# Tuning a minibinder against a DUF1292 domain-containing protein

A tryptophan on a β-strand marks this site on a DUF1292 domain-containing protein, next to a helix that mixes acidic and hydrophobic side chains. The binder was an 84-residue miniprotein. Every structure and outcome here was predicted, and none was measured.

Target sequence: MSEYEVERYEVKAVEGDDQVEVMILASDGNKWEYGIPFSRTTGRYTFEEIDVLAMDFGEEFTEELTAKLDALVASLSEQ

Starting binder sequence: MEIIVPQKIKTKNVTITATITAFVDGSKALILISGIQILKKSGIVPLGDQKIYMEIKSLKDVEKAIEETIKRLKRWAEYLDKKQ

Predicted structure:
């Protein structure tokens, strides 16, 4: 069972930076943000916090989040 | 107002180092976890910043948030240690 429930989340590019941000609005009203550096050249990134997020918010959420992260980073690196 | 709390969380096989900084402005606080490094058997893994934005009623809420952040880091280190 997850510790928290996700009310809303957002994955977005950071203007002028090789970073994407994850924002999670939790059911307790707190907002969590994670900065994730990535390579525009390779489209690779490291987000080891994902395992802790699965413990906090559940595997279903983290699977969906990972898919969105992969898609966003891929779109930013395809030039 | 800023509260700065360096942390070094050690388990048998894993160490997490990080700095917890609480920025307090009226009824709002930002808990920044920065300089995060995970030292494990496979090597050192640096991570990006974590931020928690919250509404507070007093500095007691900030102290509690810092304590909960430390507990979360300890739980994370223990989880990673079991994976080693």
């Amino acid at each position: 069972m997850s510790e928290y429930e996700v009310e809303r989340y957002e994955v977005k590019a950071v203007e002028g930076d090789d970073q994407v941000e994850v924002m999670i609005l939790a059911s307790d009203g707190n907002k969590w943000e994670y900065g994730i550096p990535f390579s525009r050249t390779t489209g690779r990134y490291t987000f080891e916090e994902i395992d802790v997020l699965a413990m906090d918010f559940g595997e279903e959420f983290t699977e969906e989040l990972t898919a969105k992260l992969d898609a966003l980073v891929a779109s930013l690196s395809e030039q | 107002m800023e509260i700065i709390v360096p942390q070094k969380i050690k388990t048998k096989n894993v160490t997490i180092t990080a700095t917890i900084t609480a920025f307090v402005d009226g009824s709002k606080a930002l808990i920044l976890i920065s300089g995060i490094q995970i030292l494990k058997k496979s090597g050192i893994v640096p991570l990006g910043d974590q931020k928690i934005y919250m509404e507070i009623k007093s500095l007691k809420d900030v102290e509690k948030a810092i304590e909960e952040t430390i507990k979360r880091l300890k739980r994370w280190a223990e989880y990673l240690d079991k994976k080693q």

In the starting model, a binder strand paired with the target strand carrying Trp32, while a binder helix lay against the target helix around Val52. Each mutant was built on, and compared with, the best design so far, called the working design. Throughout, substituted residues belong to the binder, and the residues they touch belong to the target.

## 1. Positions 45, 47 and 53

The first mutant had arginine in place of both Val45 and Leu47, and leucine in place of Tyr53. Val45 had grazed target Glu48, Leu47 had rested on Glu48 and Glu49, and Tyr53 had lain across Lys31 and Glu33, with a backbone hydrogen bond to Lys31.

Predicted binding was far worse than for the working design, and no reliable pose emerged. Adding positive charge near acidic residues was evidently not enough, perhaps because packing was sacrificed.

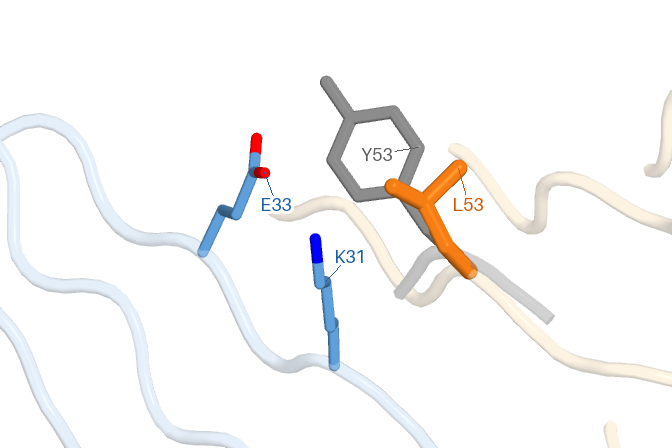
Leucine in place of Tyr53 beside target Lys31 and Glu33, with the old side chain gray, the new one orange and target residues blue. Throughout, dashed lines are the polar contacts of just the one model drawn; the description keeps to bonds found in a majority of the models.

## 2. Positions 50, 72 and 75

Phenylalanine went in place of Gln50, methionine in place of Arg72 and leucine in place of Arg75. Gln50 had contacted target Tyr34, Arg72 had leaned on Trp32, and Arg75 had touched Met55 and formed salt bridges with Glu3 and Asp56.

With these installed, the binder was predicted to be inferior. Its placement was uncertain, but removing two positive charges plausibly cost attraction to this acidic target.

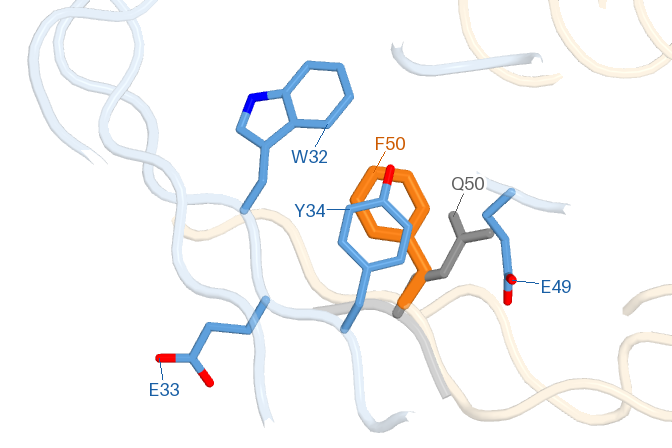
Phenylalanine in place of Gln50, near target Trp32, Tyr34 and Glu49.

## 3. Positions 49, 52 and 72

This mutant carried glutamate in place of Asp49, valine in place of Ile52 and lysine in place of Arg72. Asp49 had shared a backbone hydrogen bond with target Gly35, Ile52 had contacted Asn30 and Trp32, and Arg72 also met Trp32.

The model suggested that these substitutions greatly hindered recognition, leaving no dependable complex. Although conservative, two altered the partners of Trp32: valine is shorter, and lysine lacks arginine's flat guanidinium group.

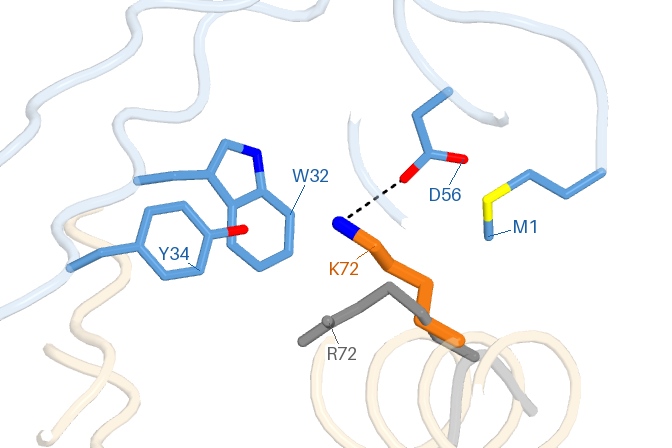
Lysine in place of Arg72, near target Trp32, Tyr34 and Asp56.

## 4. Positions 49, 59 and 76

Asparagine stood in place of Asp49, glutamate in place of Leu59 and tyrosine in place of Trp76. Asp49 had bonded to the Gly35 backbone, Leu59 had no lasting target contact, and Trp76 had covered target Glu49 and Val52.

Binding probably stayed about the same, and the working design was kept. Asn49 only brushed target residues 33 to 35, Glu59 stayed clear, and Tyr76 met Asp51 and Val52. The smaller ring apparently preserved enough hydrophobic contact.

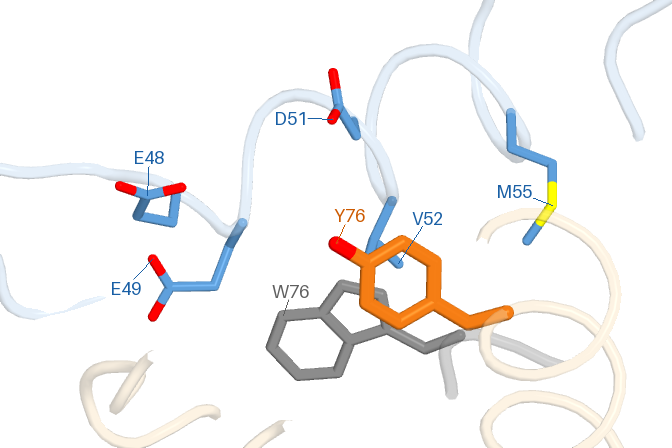
Tyrosine in place of Trp76, near target Glu49, Asp51 and Val52.

## 5. Positions 48, 50 and 72

Phenylalanine was put in place of both Gly48 and Gln50, and histidine in place of Arg72. Gly48 had skimmed target Gly35 and Glu49, while Gln50 and Arg72 had rested on Tyr34 and Trp32, respectively.

The prediction was far worse, with no trustworthy pose. A ring may not fit where glycine sat, and histidine is shorter than arginine and mostly uncharged.

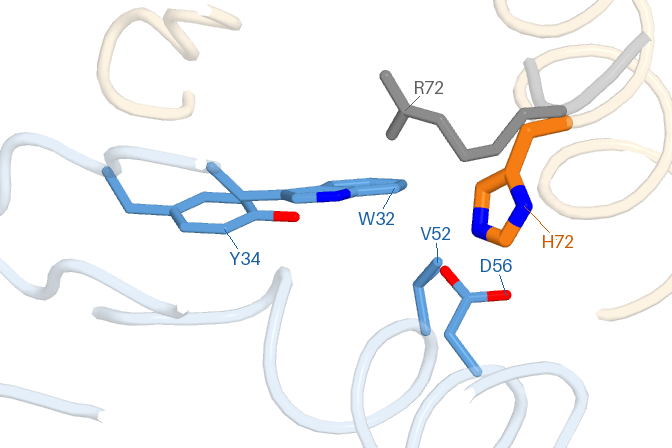
Histidine in place of Arg72, overlaid on the earlier pose near target Trp32 and Asp56.

## 6. Positions 47, 51 and 53

Here isoleucine went in place of Leu47, phenylalanine in place of Lys51 and valine in place of Tyr53. Leu47 had touched target Glu48 and Glu49, while Lys51 and Tyr53 had paired backbones with Glu33 and Lys31.

This combination was expected to make a far inferior binder, and it could not be placed confidently. Valine suits strands, but probably could not span Lys31 and Glu33 as tyrosine had.

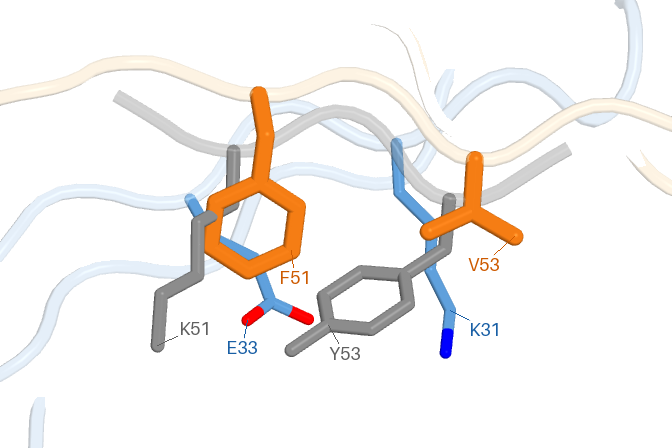
Valine in place of Tyr53 and phenylalanine in place of Lys51, beside target Lys31 and Glu33.

## 7. Positions 47, 54 and 75

Phenylalanine appeared in place of Leu47, Met54 and Arg75. Leu47 had lain on target Glu48 and Glu49, Met54 had grazed Asn30, and Arg75 had bridged Glu3 and Asp56.

Modelling suggested severely hindered recognition and gave no settled pose. Phenylalanine cannot form salt bridges, making position 75 one suspect.

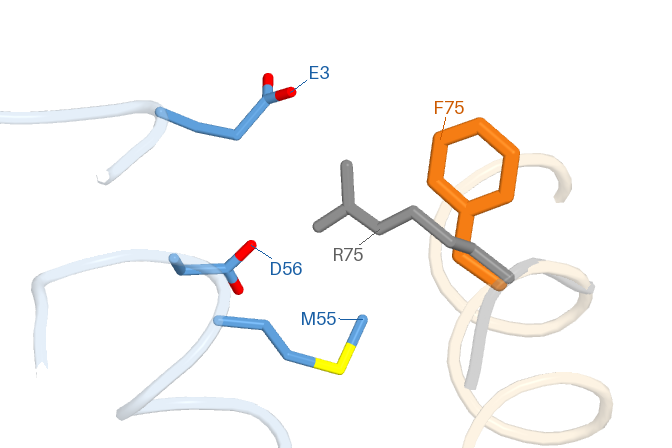
Phenylalanine in place of Arg75, overlaid on the earlier pose near target Glu3, Met55 and Asp56.

## 8. Positions 51, 52 and 53

The pairing strand received tyrosine in place of Lys51, leucine in place of Ile52 and phenylalanine in place of Tyr53. The originals had lined target residues 30 to 33.

For this mutant, binding probably deteriorated, and its pose was unresolved. Backbone bonds remained chemically possible, so the lost charge or altered side-chain shapes may have mattered.

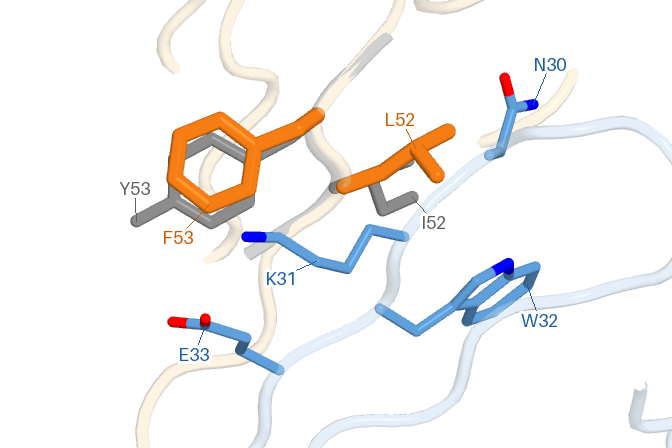
Phenylalanine in place of Tyr53 and leucine in place of Ile52, overlaid on the earlier pose beside target residues 30 to 33.

## 9. Positions 49, 72 and 79

Alanine went in place of Asp49, glutamate in place of Arg72 and glutamine in place of Tyr79. The old residues had met target Gly35, Trp32, and Asp51 with Met55, respectively.

The computed result was far worse, without a credible complex. Charge reversal likely repelled the acidic target, while Met55 lost an aromatic partner.

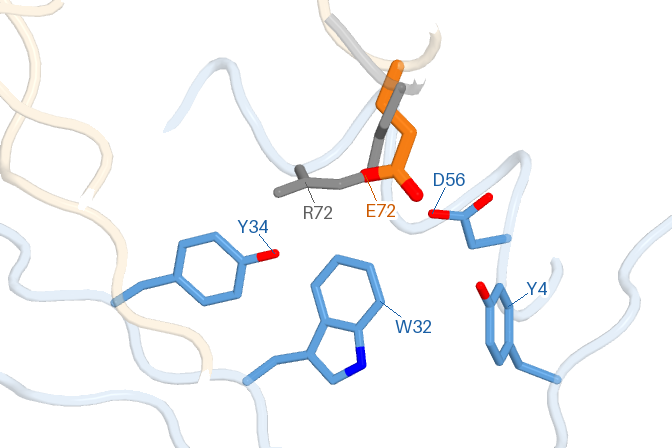
Glutamate in place of Arg72, near target Tyr4, Trp32 and Asp56.

## 10. Positions 45, 50 and 54

Tyrosine stood in place of both Val45 and Gln50, and threonine in place of Met54. Gln50 had rested on target Tyr34, whereas Val45 and Met54 had only brushed Glu48 and Asn30.

The resulting binder was predicted to be inferior, with an uncertain pose. These modest starting contacts did not explain why.

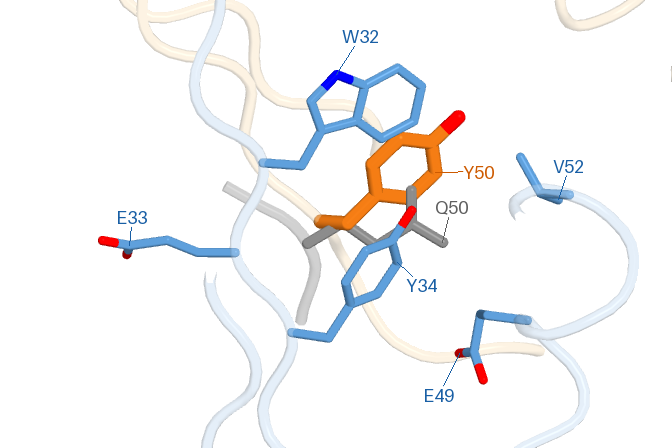
Tyrosine in place of Gln50, near target Trp32, Tyr34 and Glu49.

## 11. Positions 48, 49 and 75

This mutant had lysine in place of Gly48, histidine in place of Asp49 and tryptophan in place of Arg75. The first two had adjoined target Gly35, and Arg75 had paired with Glu3 and Asp56.

The model indicated much poorer recognition and found no convincing arrangement. Crowding at position 48 or the lost salt bridges could have been responsible.

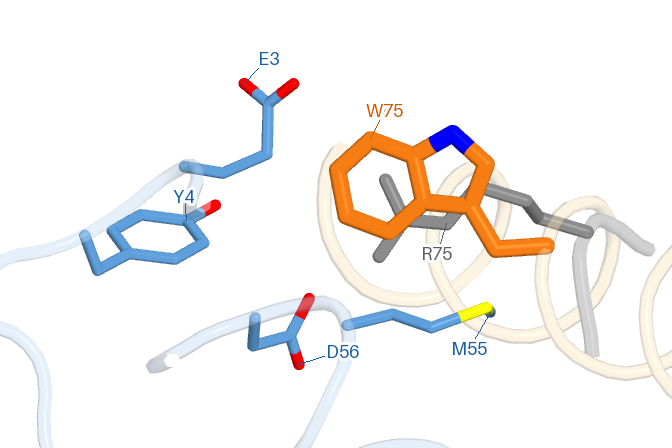
Tryptophan in place of Arg75, near target Glu3, Met55 and Asp56.

## 12. Positions 54, 76 and 80

Phenylalanine went in place of both Met54 and Leu80, and tyrosine in place of Trp76. Met54 had grazed target Asn30, Trp76 had covered Glu49 and Val52, and Leu80 had made no consistent contact.

Binding probably improved greatly, and this became the working design. Tyr76 nestled against target Val52, Met55 and Asp56, hydrogen-bonding to the last, and Phe80 reached Val52. Phe54 still only grazed Asn30, while binder Arg75 lost its Glu3 salt bridge and Met55 contact. Tyr76 had brought no net gain in mutant 4, so the two helix rings may have worked together, although neither was tested alone.

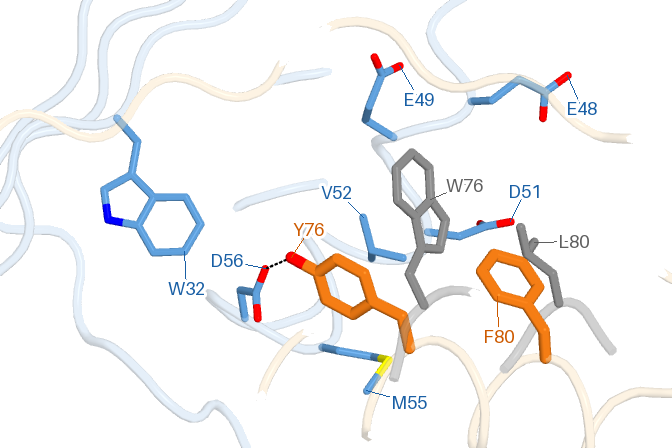
Tyrosine in place of Trp76 and phenylalanine in place of Leu80, near target Val52, Met55 and Asp56.

## 13. Positions 49, 51 and 76

Asparagine stood in place of both Asp49 and Tyr76, and serine in place of Lys51. Asp49 had skimmed target Glu33, Tyr34 and Glu49, Lys51 had paired with the Glu33 backbone, and Tyr76 had engaged Val52, Met55 and Asp56.

Against the new working design, the prediction was far worse, with no reliable pose. Asparagine can hydrogen-bond, but probably lacked tyrosine's reach and packing surface at position 76.

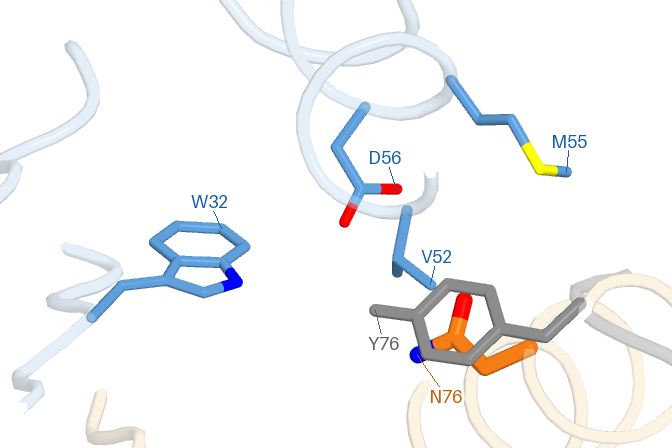
Asparagine in place of Tyr76, near target Val52, Met55 and Asp56.

## 14. Positions 45, 46 and 52

Isoleucine went in place of both Val45 and Pro46, and proline in place of Ile52. Val45 had rested on target Glu48, Pro46 had grazed it, and Ile52 had contacted Asn30 and Trp32.

With these installed, the binder was expected to be far inferior, and its position was undetermined. Proline restricts the backbone and lacks an amide hydrogen, so it likely distorted the pairing strand.

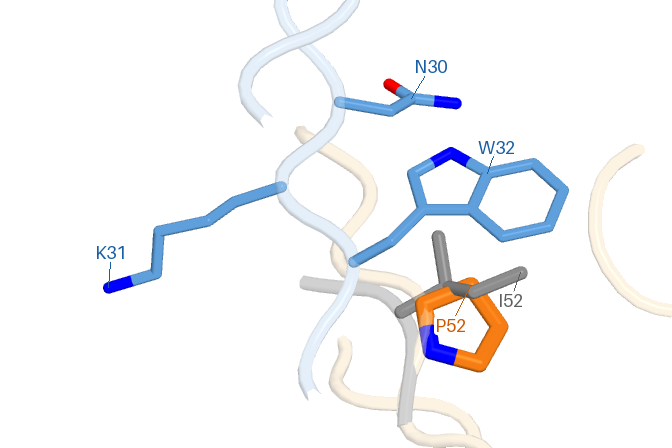
Proline in place of Ile52, overlaid on the earlier pose beside target Asn30, Lys31 and Trp32.

## 15. Positions 50, 51 and 75

The substitutions were aspartate in place of Gln50, arginine in place of Lys51 and asparagine in place of Arg75. The originals had contacted target Tyr34, the Glu33 backbone and Glu3, respectively.

Modelling suggested sharply hindered recognition, with no dependable pose. Adding an acid and removing a positive charge plausibly suited this target poorly.

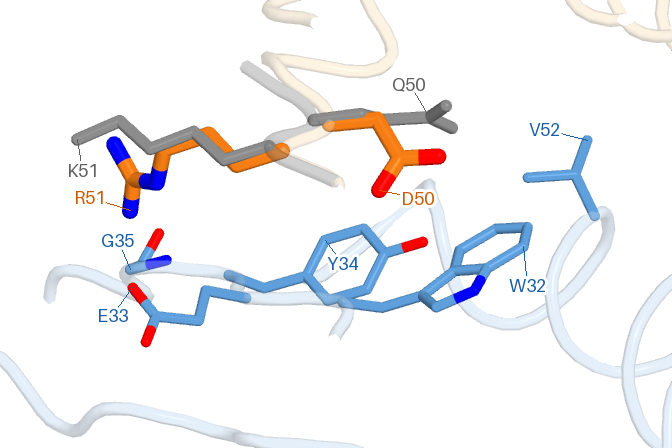
Aspartate in place of Gln50 and arginine in place of Lys51, overlaid on the earlier pose near target Glu33 and Tyr34.

## 16. Positions 49, 53 and 76

Serine went in place of Asp49, isoleucine in place of Tyr53 and histidine in place of Tyr76. Asp49 had touched the target lightly, Tyr53 had spanned Lys31 and Glu33, and Tyr76 had covered Val52 and Met55 while bonding to Asp56.

Binding probably deteriorated badly, and no clear pose formed. Both replacements for tyrosine were smaller, which may have weakened the strand and helix contacts together.

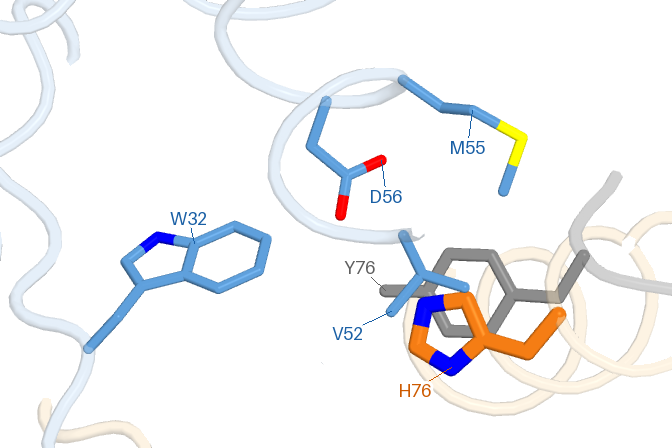
Histidine in place of Tyr76, near target Val52, Met55 and Asp56.

## 17. Positions 46, 47 and 49

Isoleucine stood in place of both Pro46 and Leu47, and asparagine in place of Asp49. Pro46 had grazed target Glu48, Leu47 had rested on Glu48 and Glu49, and Asp49 had brushed Glu33, Tyr34 and Glu49.

The computed outcome was better, and all three were carried forward. Ile46 packed against target Glu48, Ile47 met Val52 and paired backbones with Glu49, and Asn49 also hydrogen-bonded to Glu49 through backbone. Binder Arg72 gained packing and a hydrogen bond with Tyr4, and Arg75 regained its Glu3 salt bridge. Binder Val45, Gly48 and Gln50 gave up interactions with target Glu48, Glu49 and Tyr34, respectively.

Strand-favoring isoleucines and one fewer negative charge may have reseated this segment. Each substitution had appeared in a much poorer mutant, so those failures had not ruled out the individual changes.

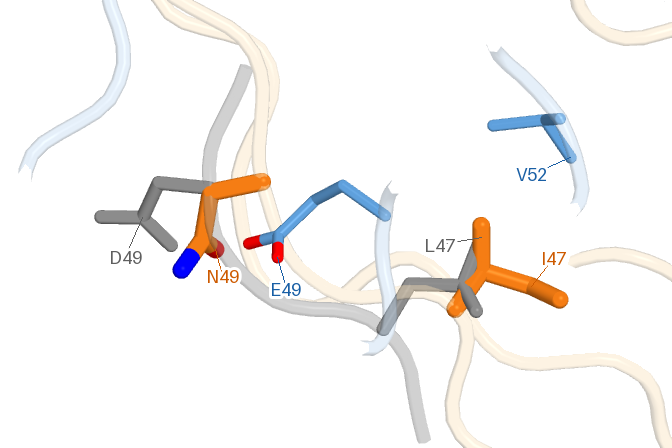
Isoleucine in place of Leu47 and asparagine in place of Asp49 near target Glu49 and Val52, with the old binder overlaid on the new pose.

## What the target wants

Mutant 17 was the best overall, predicted to bind far better than the start through a confidently modelled interface. It carried Ile46, Ile47, Asn49, Phe54, Tyr76 and Phe80.

Final binder sequence: MEIIVPQKIKTKNVTITATITAFVDGSKALILISGIQILKKSGIVIIGNQKIYFEIKSLKDVEKAIEETIKRLKRYAEYFDKKQ

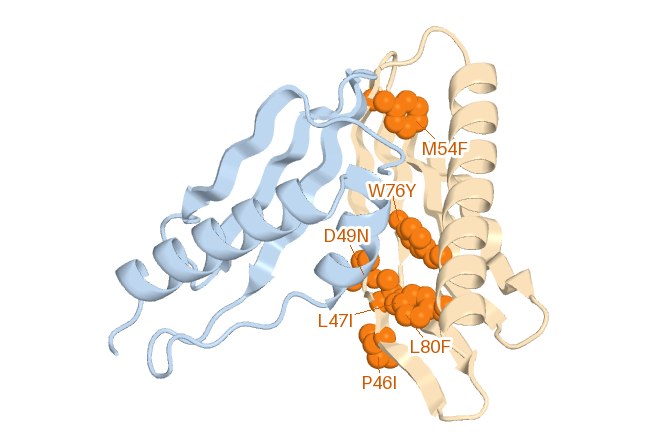
The final complex, with the target pale blue, the binder pale orange and side chains that differ from the start as orange spheres.

The predictions favored keeping binder Lys51, Ile52 and Tyr53 as a strand paired with target Lys31 and Glu33, with Ile52 against Trp32. On the binder helix, they favored arginines at 72 and 75 to engage target Trp32, Tyr4 and Glu3. They also favored aromatic rings at 76, 79 and 80 facing target Val52 and Met55, with Tyr76 reaching Asp56. Isoleucines at 46 and 47, with neutral asparagine at 49, suited the surface around target Glu48, Glu49 and Val52.

Because substitutions always came in threes, individual rules remained inferences. The predictions argued against replacing either helix arginine or Tyr53, small polar residues at 76, bulk at Gly48, proline in the pairing strand, and added negative charge at the interface.